Scientist: One leucine draws the eye on this target. It lies on a helix, and the binder's first two loops both crowd around it. The target is 2-amino-4-hydroxy-6-hydroxymethyldihydropteridine pyrophosphokinase from Segatella, an enzyme of folate synthesis, and the binder is a nanobody. Here are the two chains, each numbered straight along its sequence rather than by an antibody scheme.
Target: MSNSVKIILSIGSNVNQMENVLYAKSLLKCLLDNIHFTEMIWTEPIGIVSDKYVNCMAEAMTAMHLDKLQFELKKIEQLCGRQPEDKERGTVHMDIDILKYGDKRLHLKDWERPYVKQLMVLL
Starting binder: QVQLQESGGGLVQPGGSLRLSCAASGSTSTPHAMGWYRQAPGKQRELVAAITNTGITFYADSVKGRFTISRDNAKNTVYLQMNSLKPEDTAVYYCTAGYRDLPRLYWGQGTQVTVSS

The predicted pose of the binder on its target:
């Protein structure tokens, strides 16, 4: 019996934006089941001075526990070029955040962001 | 300009092994990620495996336990050891390289792998 849960992801990049989001999407298709992506949109940065972002969102199914899922998503971020020094430069090669895991909401402040509200209705 | 050259493809019987190699040239920087995609006739191109310059690996479920990705950063070369090959692994295999400071993912020309009795 499968213990699969539905998840919602937020995906974003402000450097090599389109290429990095497209690469992350291909890796996510490999990692997750029944994945569906919104269109990609350009957004202004929030809380930092940086280049514009490309964002999209996804919903998918997974049998992974939350800790394992977070570990695998971190690997995808690193494959897209994320490094510790990026924080100091305000660069985000790739951020993949879990906004919902089954009934649990995560990153609660993100749910109020305009681009999240815009993309959520398209899932 | 960055160029990728694959080698090691060929014809092999089910259960056999092949080792693919791909060398990146045309840049002095080390790719932050290298990997392999494959495309079978009539199907979409799919990721097989990827590896960072620090050795973090990622595998498609269909190849876990049978394929091993590795790289030699000094040579900017990625390898794919393919064991226990199945007819379903038949495809053109494409090497990829991504550089942190370049705006695109680079692709090789592809090498044919055929698994047949």
């Amino acid at each position: 019996m499968s213990n699969s849960v539905k998840i919602i992801l937020s995906i974003g990049s402000n450097v090599n934006q389109m290429e990095n989001v497209l690469y992350a999407k291909s890796l996510l298709k490999c990692l997750l089941d029944n994945i569906h992506f919104t269109e990609m949109i350009w957004t202004e940065p929030i809380g930092i001075v940086s280049d514009k972002y490309v964002n999209c969102m996804a919903e998918a199914m997974t049998a992974m526990h939350l800790d394992k899922l977070q570990f695998e998503l971190k690997k995808i971020e690193q494959l897209c070029g994320r490094q510790p020094e990026d924080k100091e430069r305000g660069t985000v090669h790739m951020d993949i955040d879990i906004l919902k895991y089954g009934d649990k909401r995560l990153h609660l402040k993100d749910w109020e962001r305009p681009y999240v509200k815009q993309l959520m209705v398209l899932l | 300009q960055v160029q990728l050259q694959e080698s090691g493809g060929g014809l092999v019987q089910p259960g056999g092994s092949l080792r693919l190699s791909c060398a990146a040239s045309g840049s002095t920087s080390t790719p932050h990620a290298m990997g392999w995609y494959r495309q079978a006739p009539g199907k979409q191109r799919e990721l097989v495996a990827a590896i960072t310059n620090t050795g973090i690996t990622f595998y498609a479920d269909s190849v876990k336990g049978r394929f091993t990705i590795s790289r030699d950063n000094a040579k900017n070369t990625v390898y794919l050891q393919m064991n226990s090959l199945k007819p379903e692994d038949t495809a053109v295999y494409y090497c990829t390289a991504g550089y942190r400071d370049l705006p695109r993912l680079y692709w090789g020309q592809g090498t044919q792998v055929t698994v047949s009795s």
Which leucine is it, and what surrounds it?

Colleague: It is Leu79 of the target. Around it, Leu27, Cys30 and Ile76 form a greasy patch. Lys75 and Gln78 lie to one side, and a polar stretch runs from Gly81 through Asp86 to Arg89. Tyr23, Glu19 and Asn20 lie on another helix. The binder's CDR1 and CDR2 cover the greasy patch, while CDR3 reaches Tyr23 and the polar stretch. No binding change here is measured: structures and outcomes alike are computed.

Scientist: Start with CDR2, at binder residue Phe58. Would F58L be considered an affinity-maturing change?

Colleague: Yes, it is predicted to mature affinity, so this variant becomes the parent. Phe58 lies against target residues Leu27, Cys30, Leu31, Ile76 and Leu79. Leu58 keeps only Cys30, Ile76 and Leu79. Fewer contacts with a better result suggests that a compact greasy side chain suits this patch better than a bulky ring. One blemish appears elsewhere: the binder's Asp61 now sits near the target's Asp33, and both are negative.

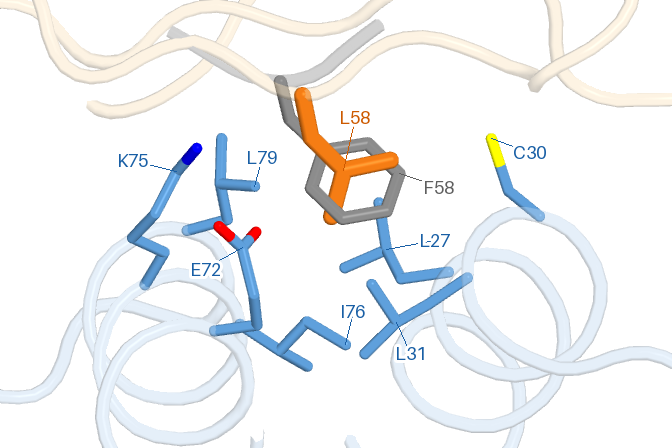
Close-up of F58L, with the old side chain in gray, the new one in orange and target residues including Leu27, Cys30, Ile76 and Leu79 in blue. Each close-up shows one of several predicted models, with close polar atoms joined by dashes; the text goes by what most predictions agree on, which may be fewer bonds.

Scientist: Now CDR3. Does L102A render the binder less effective at binding the target?

Colleague: Yes, it is predicted to be less effective, and the parent stays. Leu102 gives a backbone hydrogen bond to the target's Asn16, and Ala102 gives the same one. The side chain has no listed contact before or after, so the contacts don't explain the loss.

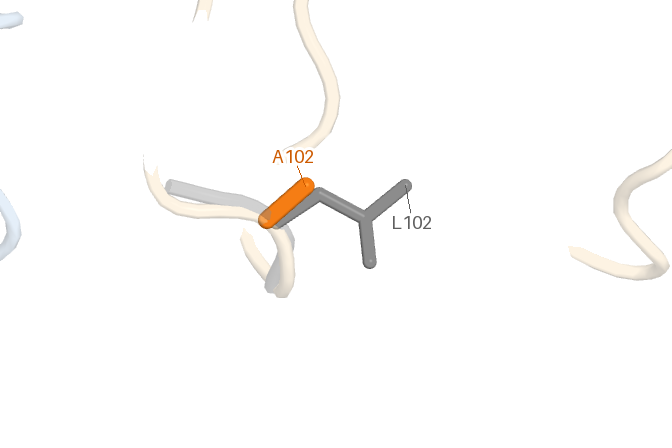
Close-up of L102A, where no target residue is close enough to be drawn.

Scientist: True or false: A50L, in CDR2, strengthens binding to the target.

Colleague: False; binding is predicted to get much weaker, and the parent stays. Ala50 rests against the target's Leu79. With Leu50, the model can no longer place the binder with any confidence. Leucine is just as greasy as alanine but larger, so lack of room is the likelier problem.

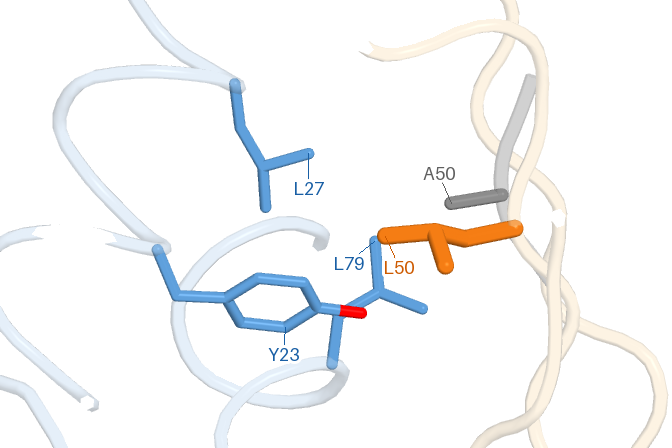
Close-up of A50L, with target residues Tyr23, Leu27 and Leu79.

Scientist: How does R100T, in CDR3, alter the way the binder recognises the target?

Colleague: Recognition is predicted to worsen, and the edit is dropped. Arg100 is busy: it makes a salt bridge with the target's Asp86, a side-chain hydrogen bond to the backbone of Gly81, contact with Gln83 and a backbone hydrogen bond to Asn16. It also sits near Arg89, another positive charge. Thr100 only grazes Asn16, Gly81, Gln83 and His93. The lost salt bridge may be part of the cost, though Arg89 could already be offsetting some of its value.

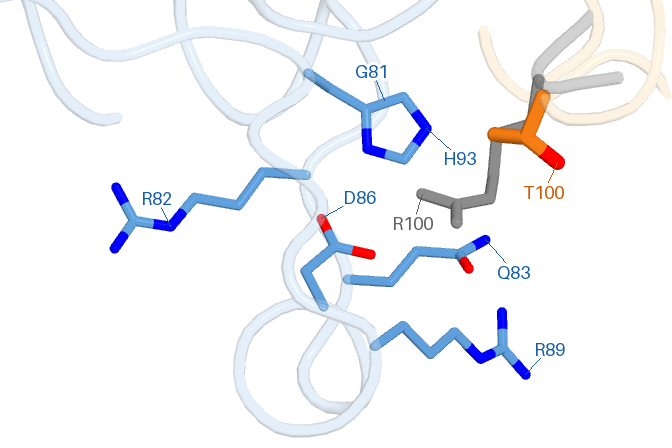
Close-up of R100T, with target residues including Gly81, Gln83, Asp86 and Arg89.

Scientist: Over to CDR1. Would A33M be considered an affinity-maturing change?

Colleague: No, it is predicted to erode affinity badly, and the parent is unchanged. Ala33 makes only light contact with Tyr23 and Leu79 of the target. Once Met33 is there, the predicted complex loses its definition. Methionine is greasy enough for those neighbors, so its size is the likelier fault.

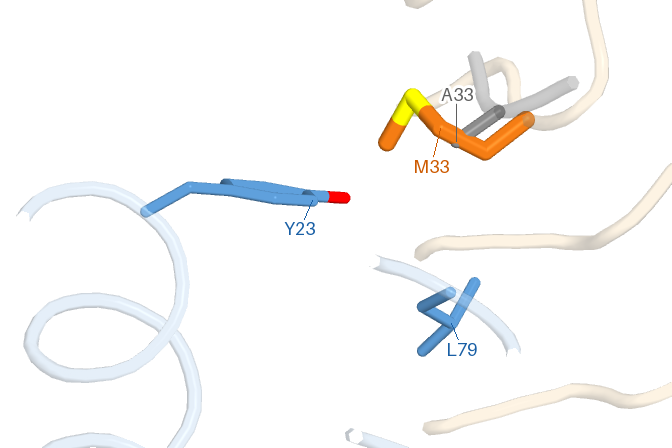
Close-up of A33M, with target residues Tyr23 and Leu79.

Scientist: And at the same position, does A33D render the binder less effective?

Colleague: Yes, far less effective by prediction, so Ala33 remains in the parent. Again no trustworthy placement comes out, and the light touch on Tyr23 and Leu79 goes with it. Aspartate is also larger than alanine, and it brings a charge next to a greasy leucine. Either could contribute.

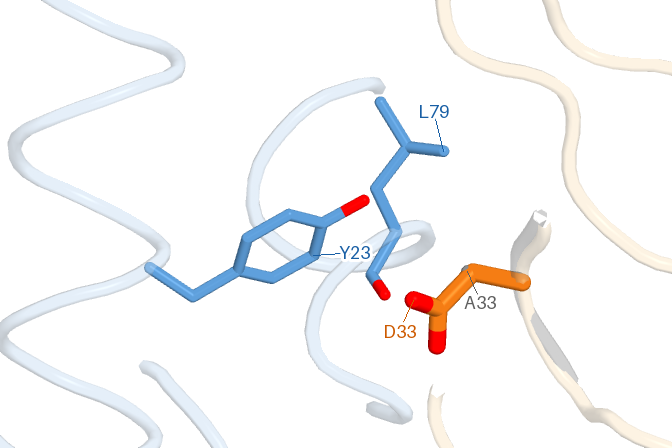
Close-up of A33D, the variant laid onto the earlier design's pose, with target residues Tyr23 and Leu79.

Scientist: Back to residue 58, now a leucine. True or false: L58Q strengthens binding.

Colleague: False; binding is predicted to get much weaker, and Leu58 stays. Leu58 sits against Cys30, Ile76 and Leu79 of the target. Gln58 leaves the model unsure where the binder goes. A polar side chain probably pays a price for being buried among greasy neighbors.

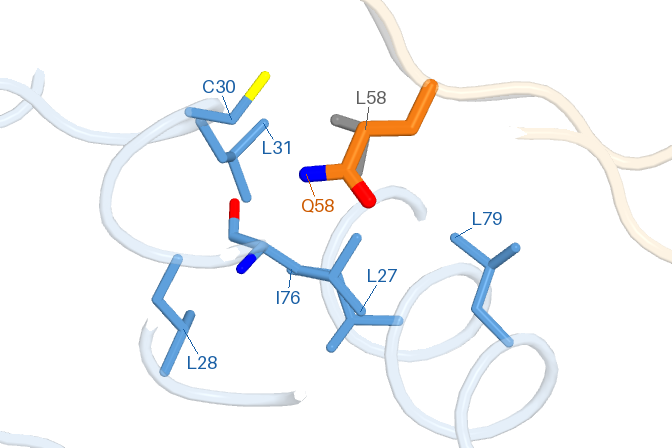
Close-up of L58Q, the variant laid onto the earlier design's pose, with target residues including Leu27, Cys30, Ile76 and Leu79.

Scientist: How does H32L, in CDR1, alter the way the binder recognises the target?

Colleague: Recognition is predicted to worsen sharply, and the parent keeps its histidine. The side chain of His32 hydrogen-bonds to the backbone of the target's Leu79 and Gly81, and also lies against Gly81. Leu32 gives no dependable complex. Leucine cannot hydrogen-bond through its side chain, which probably matters here.

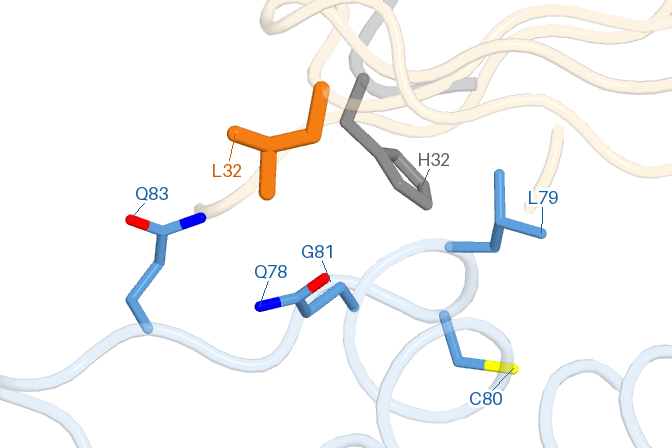
Close-up of H32L, with target residues including Leu79, Cys80 and Gly81.

Scientist: Residue 58 again. Would L58D be considered an affinity-maturing change?

Colleague: No, it is predicted to erode affinity heavily, so the parent stands. Leu58's contacts with Cys30, Ile76 and Leu79 give way to a complex the model cannot settle. A negative charge is presumably even harder than a neutral polar group to bury in that patch.

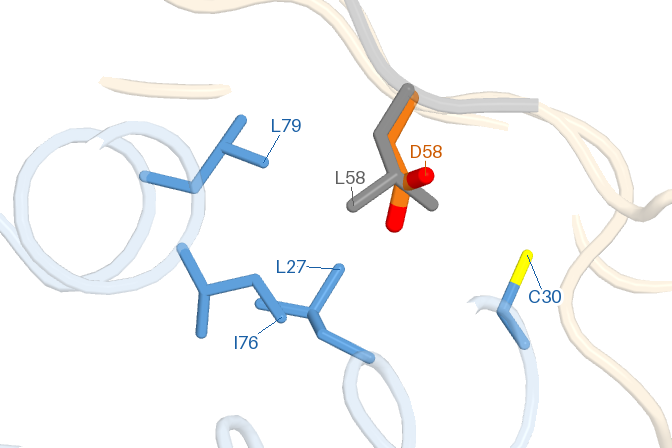
Close-up of L58D, the variant laid onto the earlier design's pose, with target residues Leu27, Cys30, Ile76 and Leu79.

Scientist: Next door in CDR2, does T57Q render the binder less effective at binding the target?

Colleague: Yes, less effective by prediction, and the edit is not kept. Thr57 makes a backbone hydrogen bond to the target's Lys75, and Gln57 makes it too. Leu58 even picks up contact with Leu27. Nothing in these contacts accounts for the loss.

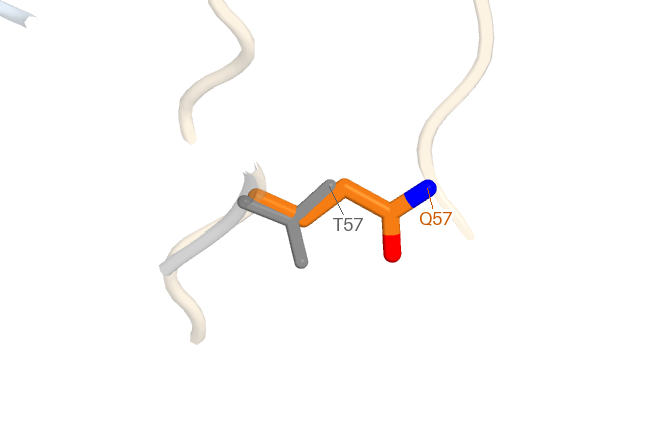
Close-up of T57Q, where no target residue is close enough to be drawn.

Scientist: One more CDR2 neighbor. True or false: I56K strengthens binding to the target.

Colleague: False; binding is predicted to be much weaker, and Ile56 stays. Ile56 lies against Lys75 and Gln78 of the target. With Lys56, the binder's position becomes uncertain. Bringing a second positive charge up to Lys75 likely causes repulsion.

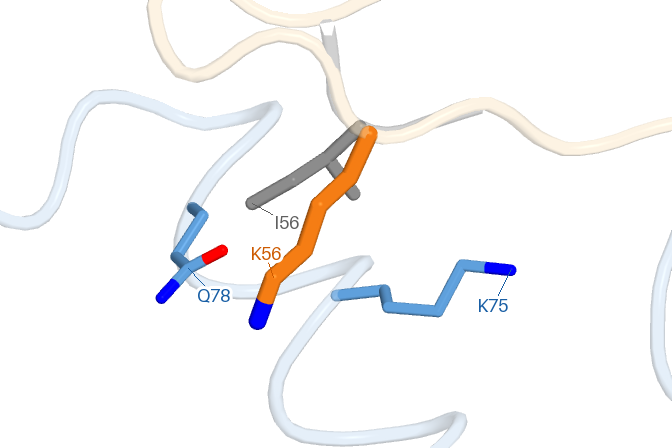
Close-up of I56K, the variant laid onto the earlier design's pose, with target residues Lys75 and Gln78.

Scientist: In CDR3, how does P103G alter the way the binder recognises the target?

Colleague: Recognition is predicted to worsen greatly, and the parent keeps Pro103. The proline itself only brushes Asn16 and Glu19 of the target, but with Gly103 the whole binder shifts. Gly103 then grazes Glu19, Leu22, Tyr23 and Ser26. Some contacts appear: Leu58 with Lys75, a backbone hydrogen bond from Tyr59 to Lys75, and Arg100 with Asn20. Others vanish: His32 with Gly81, Tyr37 with Ser26, and Leu47 with Leu27. Glycine is far more flexible than proline, so a looser CDR3 is a plausible cause.

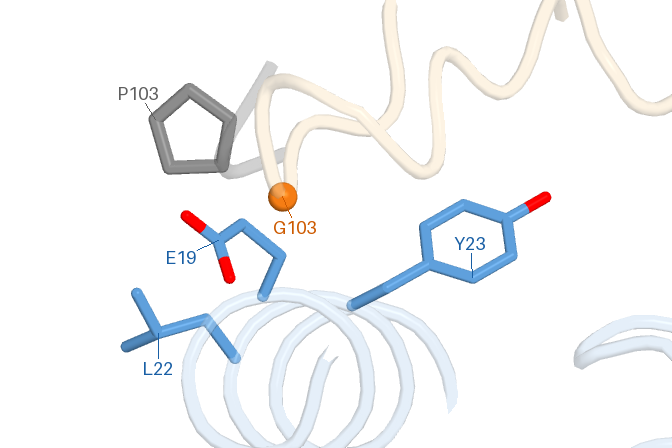
Close-up of P103G, the old binder laid onto the new pose, with target residues Glu19, Leu22 and Tyr23.

Scientist: Back to residue 50. Would A50Y be considered an affinity-maturing change?

Colleague: No, a large loss of affinity is predicted, and Ala50 is retained. Its contact with the target's Leu79 is replaced by a complex too uncertain to read. Tyrosine is much bigger than alanine, so crowding is again a fair inference, in line with A50L.

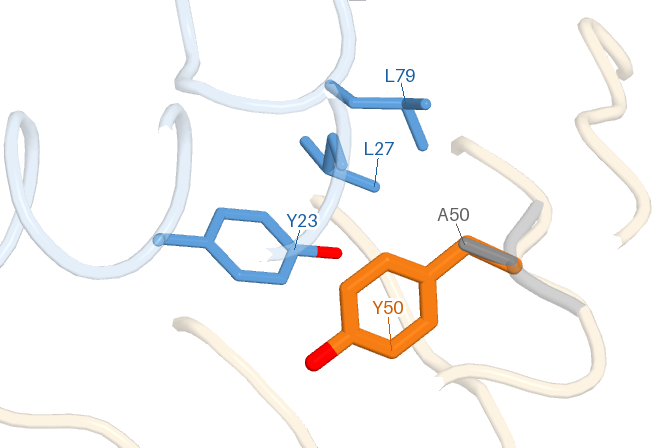
Close-up of A50Y, the variant laid onto the earlier design's pose, with target residues Tyr23, Leu27 and Leu79.

Scientist: And residue 32 with an aromatic ring: does H32Y render the binder less effective?

Colleague: Yes, less effective by prediction, though the drop is smaller than for H32L. The parent stays. Tyr32 lies against Leu79, Cys80 and Gly81 of the target, but His32's hydrogen bonds to the backbone of Leu79 and Gly81 are gone. Tyr37 gains contact with Tyr23, and Leu58 with Leu27, without making up the difference. Losing those hydrogen bonds is the likely cost.

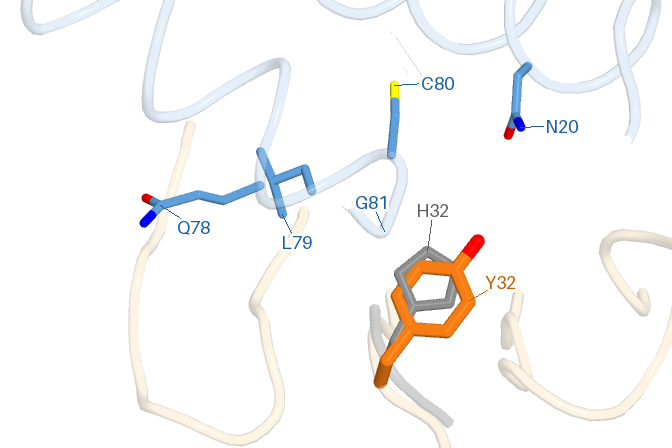
Close-up of H32Y, with target residues including Leu79, Cys80 and Gly81.

Scientist: Residue 58 once more. True or false: L58Y strengthens binding to the target.

Colleague: False; binding is predicted to get much weaker, and Leu58 holds its place. Its contacts with Cys30, Ile76 and Leu79 are lost as the predicted complex becomes unreliable. Phenylalanine was workable here, so a ring alone is not the obstacle. Tyrosine's added polar hydroxyl may be.

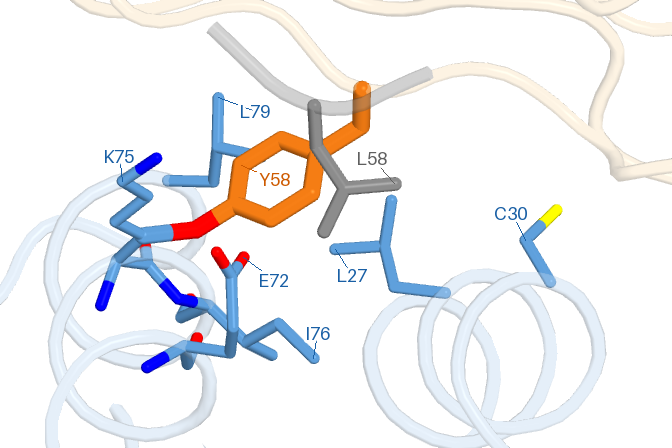
Close-up of L58Y, with target residues including Leu27, Cys30, Ile76 and Leu79.

Scientist: At the start of CDR3, how does G98R alter the way the binder recognises the target?

Colleague: Recognition is predicted to improve, and this variant becomes the parent. Gly98 has no steady contact with the target. Arg98 hydrogen-bonds to Asn20 and lies against Tyr23, so a long polar side chain seems to put an idle position to work. Elsewhere, Leu58 trades Ile76 for Leu27, and Asp61 is no longer close to Asp33.

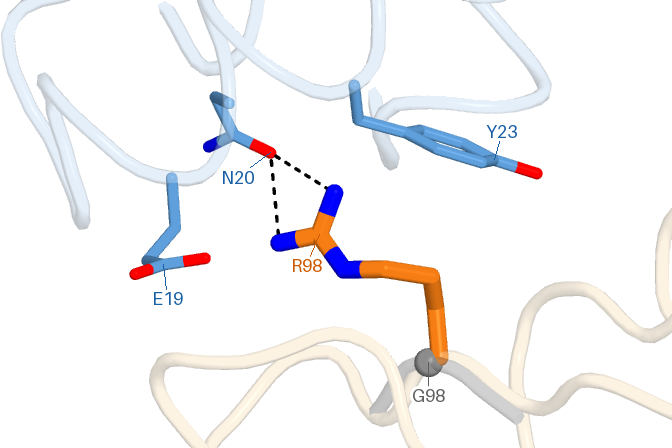
Close-up of G98R, with target residues Glu19, Asn20 and Tyr23.

Scientist: With that parent, return to Arg100. Would R100N be considered an affinity-maturing change?

Colleague: No, affinity is predicted to stay about flat, so the parent is kept. Arg100 has its salt bridge with Asp86, its hydrogen bonds to Asn16, Gly81 and His93, its contact with Gln83 and its awkward closeness to Arg89. Asn100 only skims Cys80, Gly81 and Gln83. So much lost for so little change suggests that the salt bridge is worth less than it looks, perhaps because Arg89 offsets it. The contacts don't show why threonine fared worse, and it was tried before Arg98 was present.

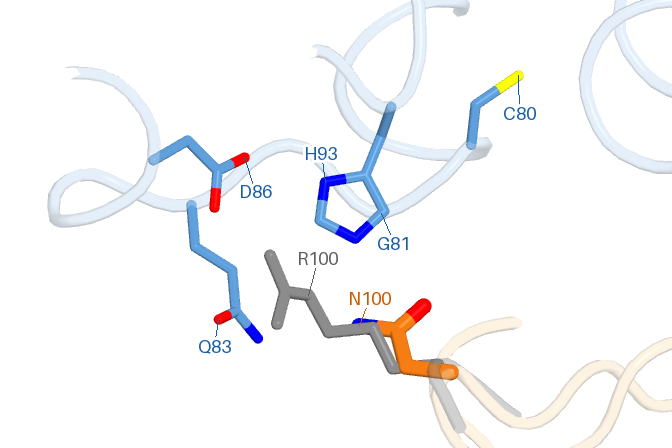
Close-up of R100N, with target residues including Gly81, Gln83, Asp86 and His93.

Scientist: Further along CDR3, does L105M render the binder less effective at binding the target?

Colleague: No, more effective by prediction, and this variant becomes the parent. Leu105 lies against the target's Tyr23. Met105 keeps that contact and adds a backbone hydrogen bond to Glu19. The starting design had the same bond with Leu105, so it isn't special to methionine, and the reason for the gain stays open. Leu58 swaps Leu27 back for Ile76, and Asp61 is near Asp33 again.

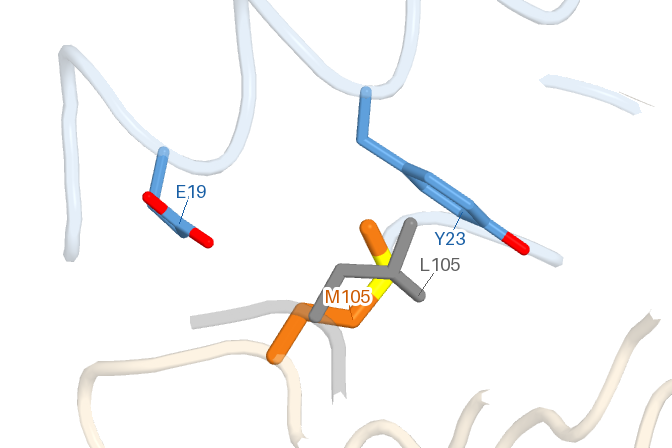
Close-up of L105M, with target residues Glu19 and Tyr23.

Scientist: Where does that leave the best design?

Colleague: It is the starting binder with F58L + G98R + L105M, and it is predicted to bind far better than the start. Each edit was tried alone on its parent, and each gave a predicted gain.
Final binder: QVQLQESGGGLVQPGGSLRLSCAASGSTSTPHAMGWYRQAPGKQRELVAAITNTGITLYADSVKGRFTISRDNAKNTVYLQMNSLKPEDTAVYYCTARYRDLPRMYWGQGTQVTVSS

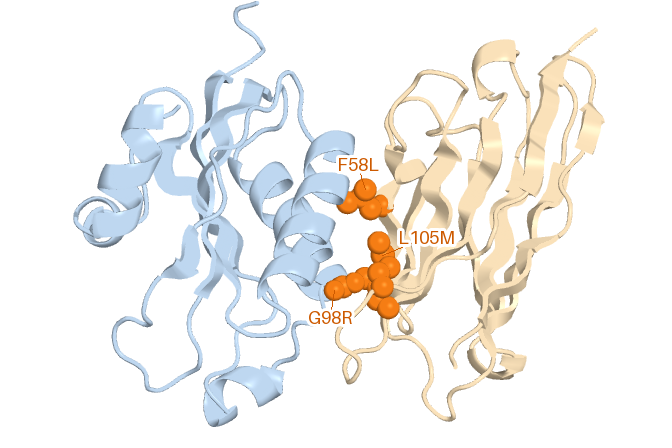
The whole final complex, with the target in pale blue, the binder in pale orange and the side chains that differ from the start as orange spheres.

Scientist: So what does this target want from a binder?

Colleague: Around Leu79, the predictions favor a close, greasy fit. Position 58 wants a compact nonpolar side chain: leucine beats phenylalanine, while glutamine, aspartate and tyrosine all do badly. Positions 33 and 50 want alanine, since every larger replacement tried there fails. Position 32 wants histidine, whose side chain hydrogen-bonds to the target's backbone; tyrosine is a poorer substitute and leucine a much poorer one. At position 56, avoid a positive charge facing Lys75.

In CDR3, the predictions favor arginine at 98, reaching Asn20 and Tyr23, and methionine over leucine at 105, against Tyr23. Proline at 103 is best left alone, as glycine there moves the whole binder. Position 100 is less clear: arginine makes the most contacts, asparagine does about as well, and threonine does worse, though on an earlier parent. Leu102 and Thr57 are also better kept, for reasons the contacts don't reveal. Asp61 still sits near the target's Asp33, and no edit here tests whether relieving that would help.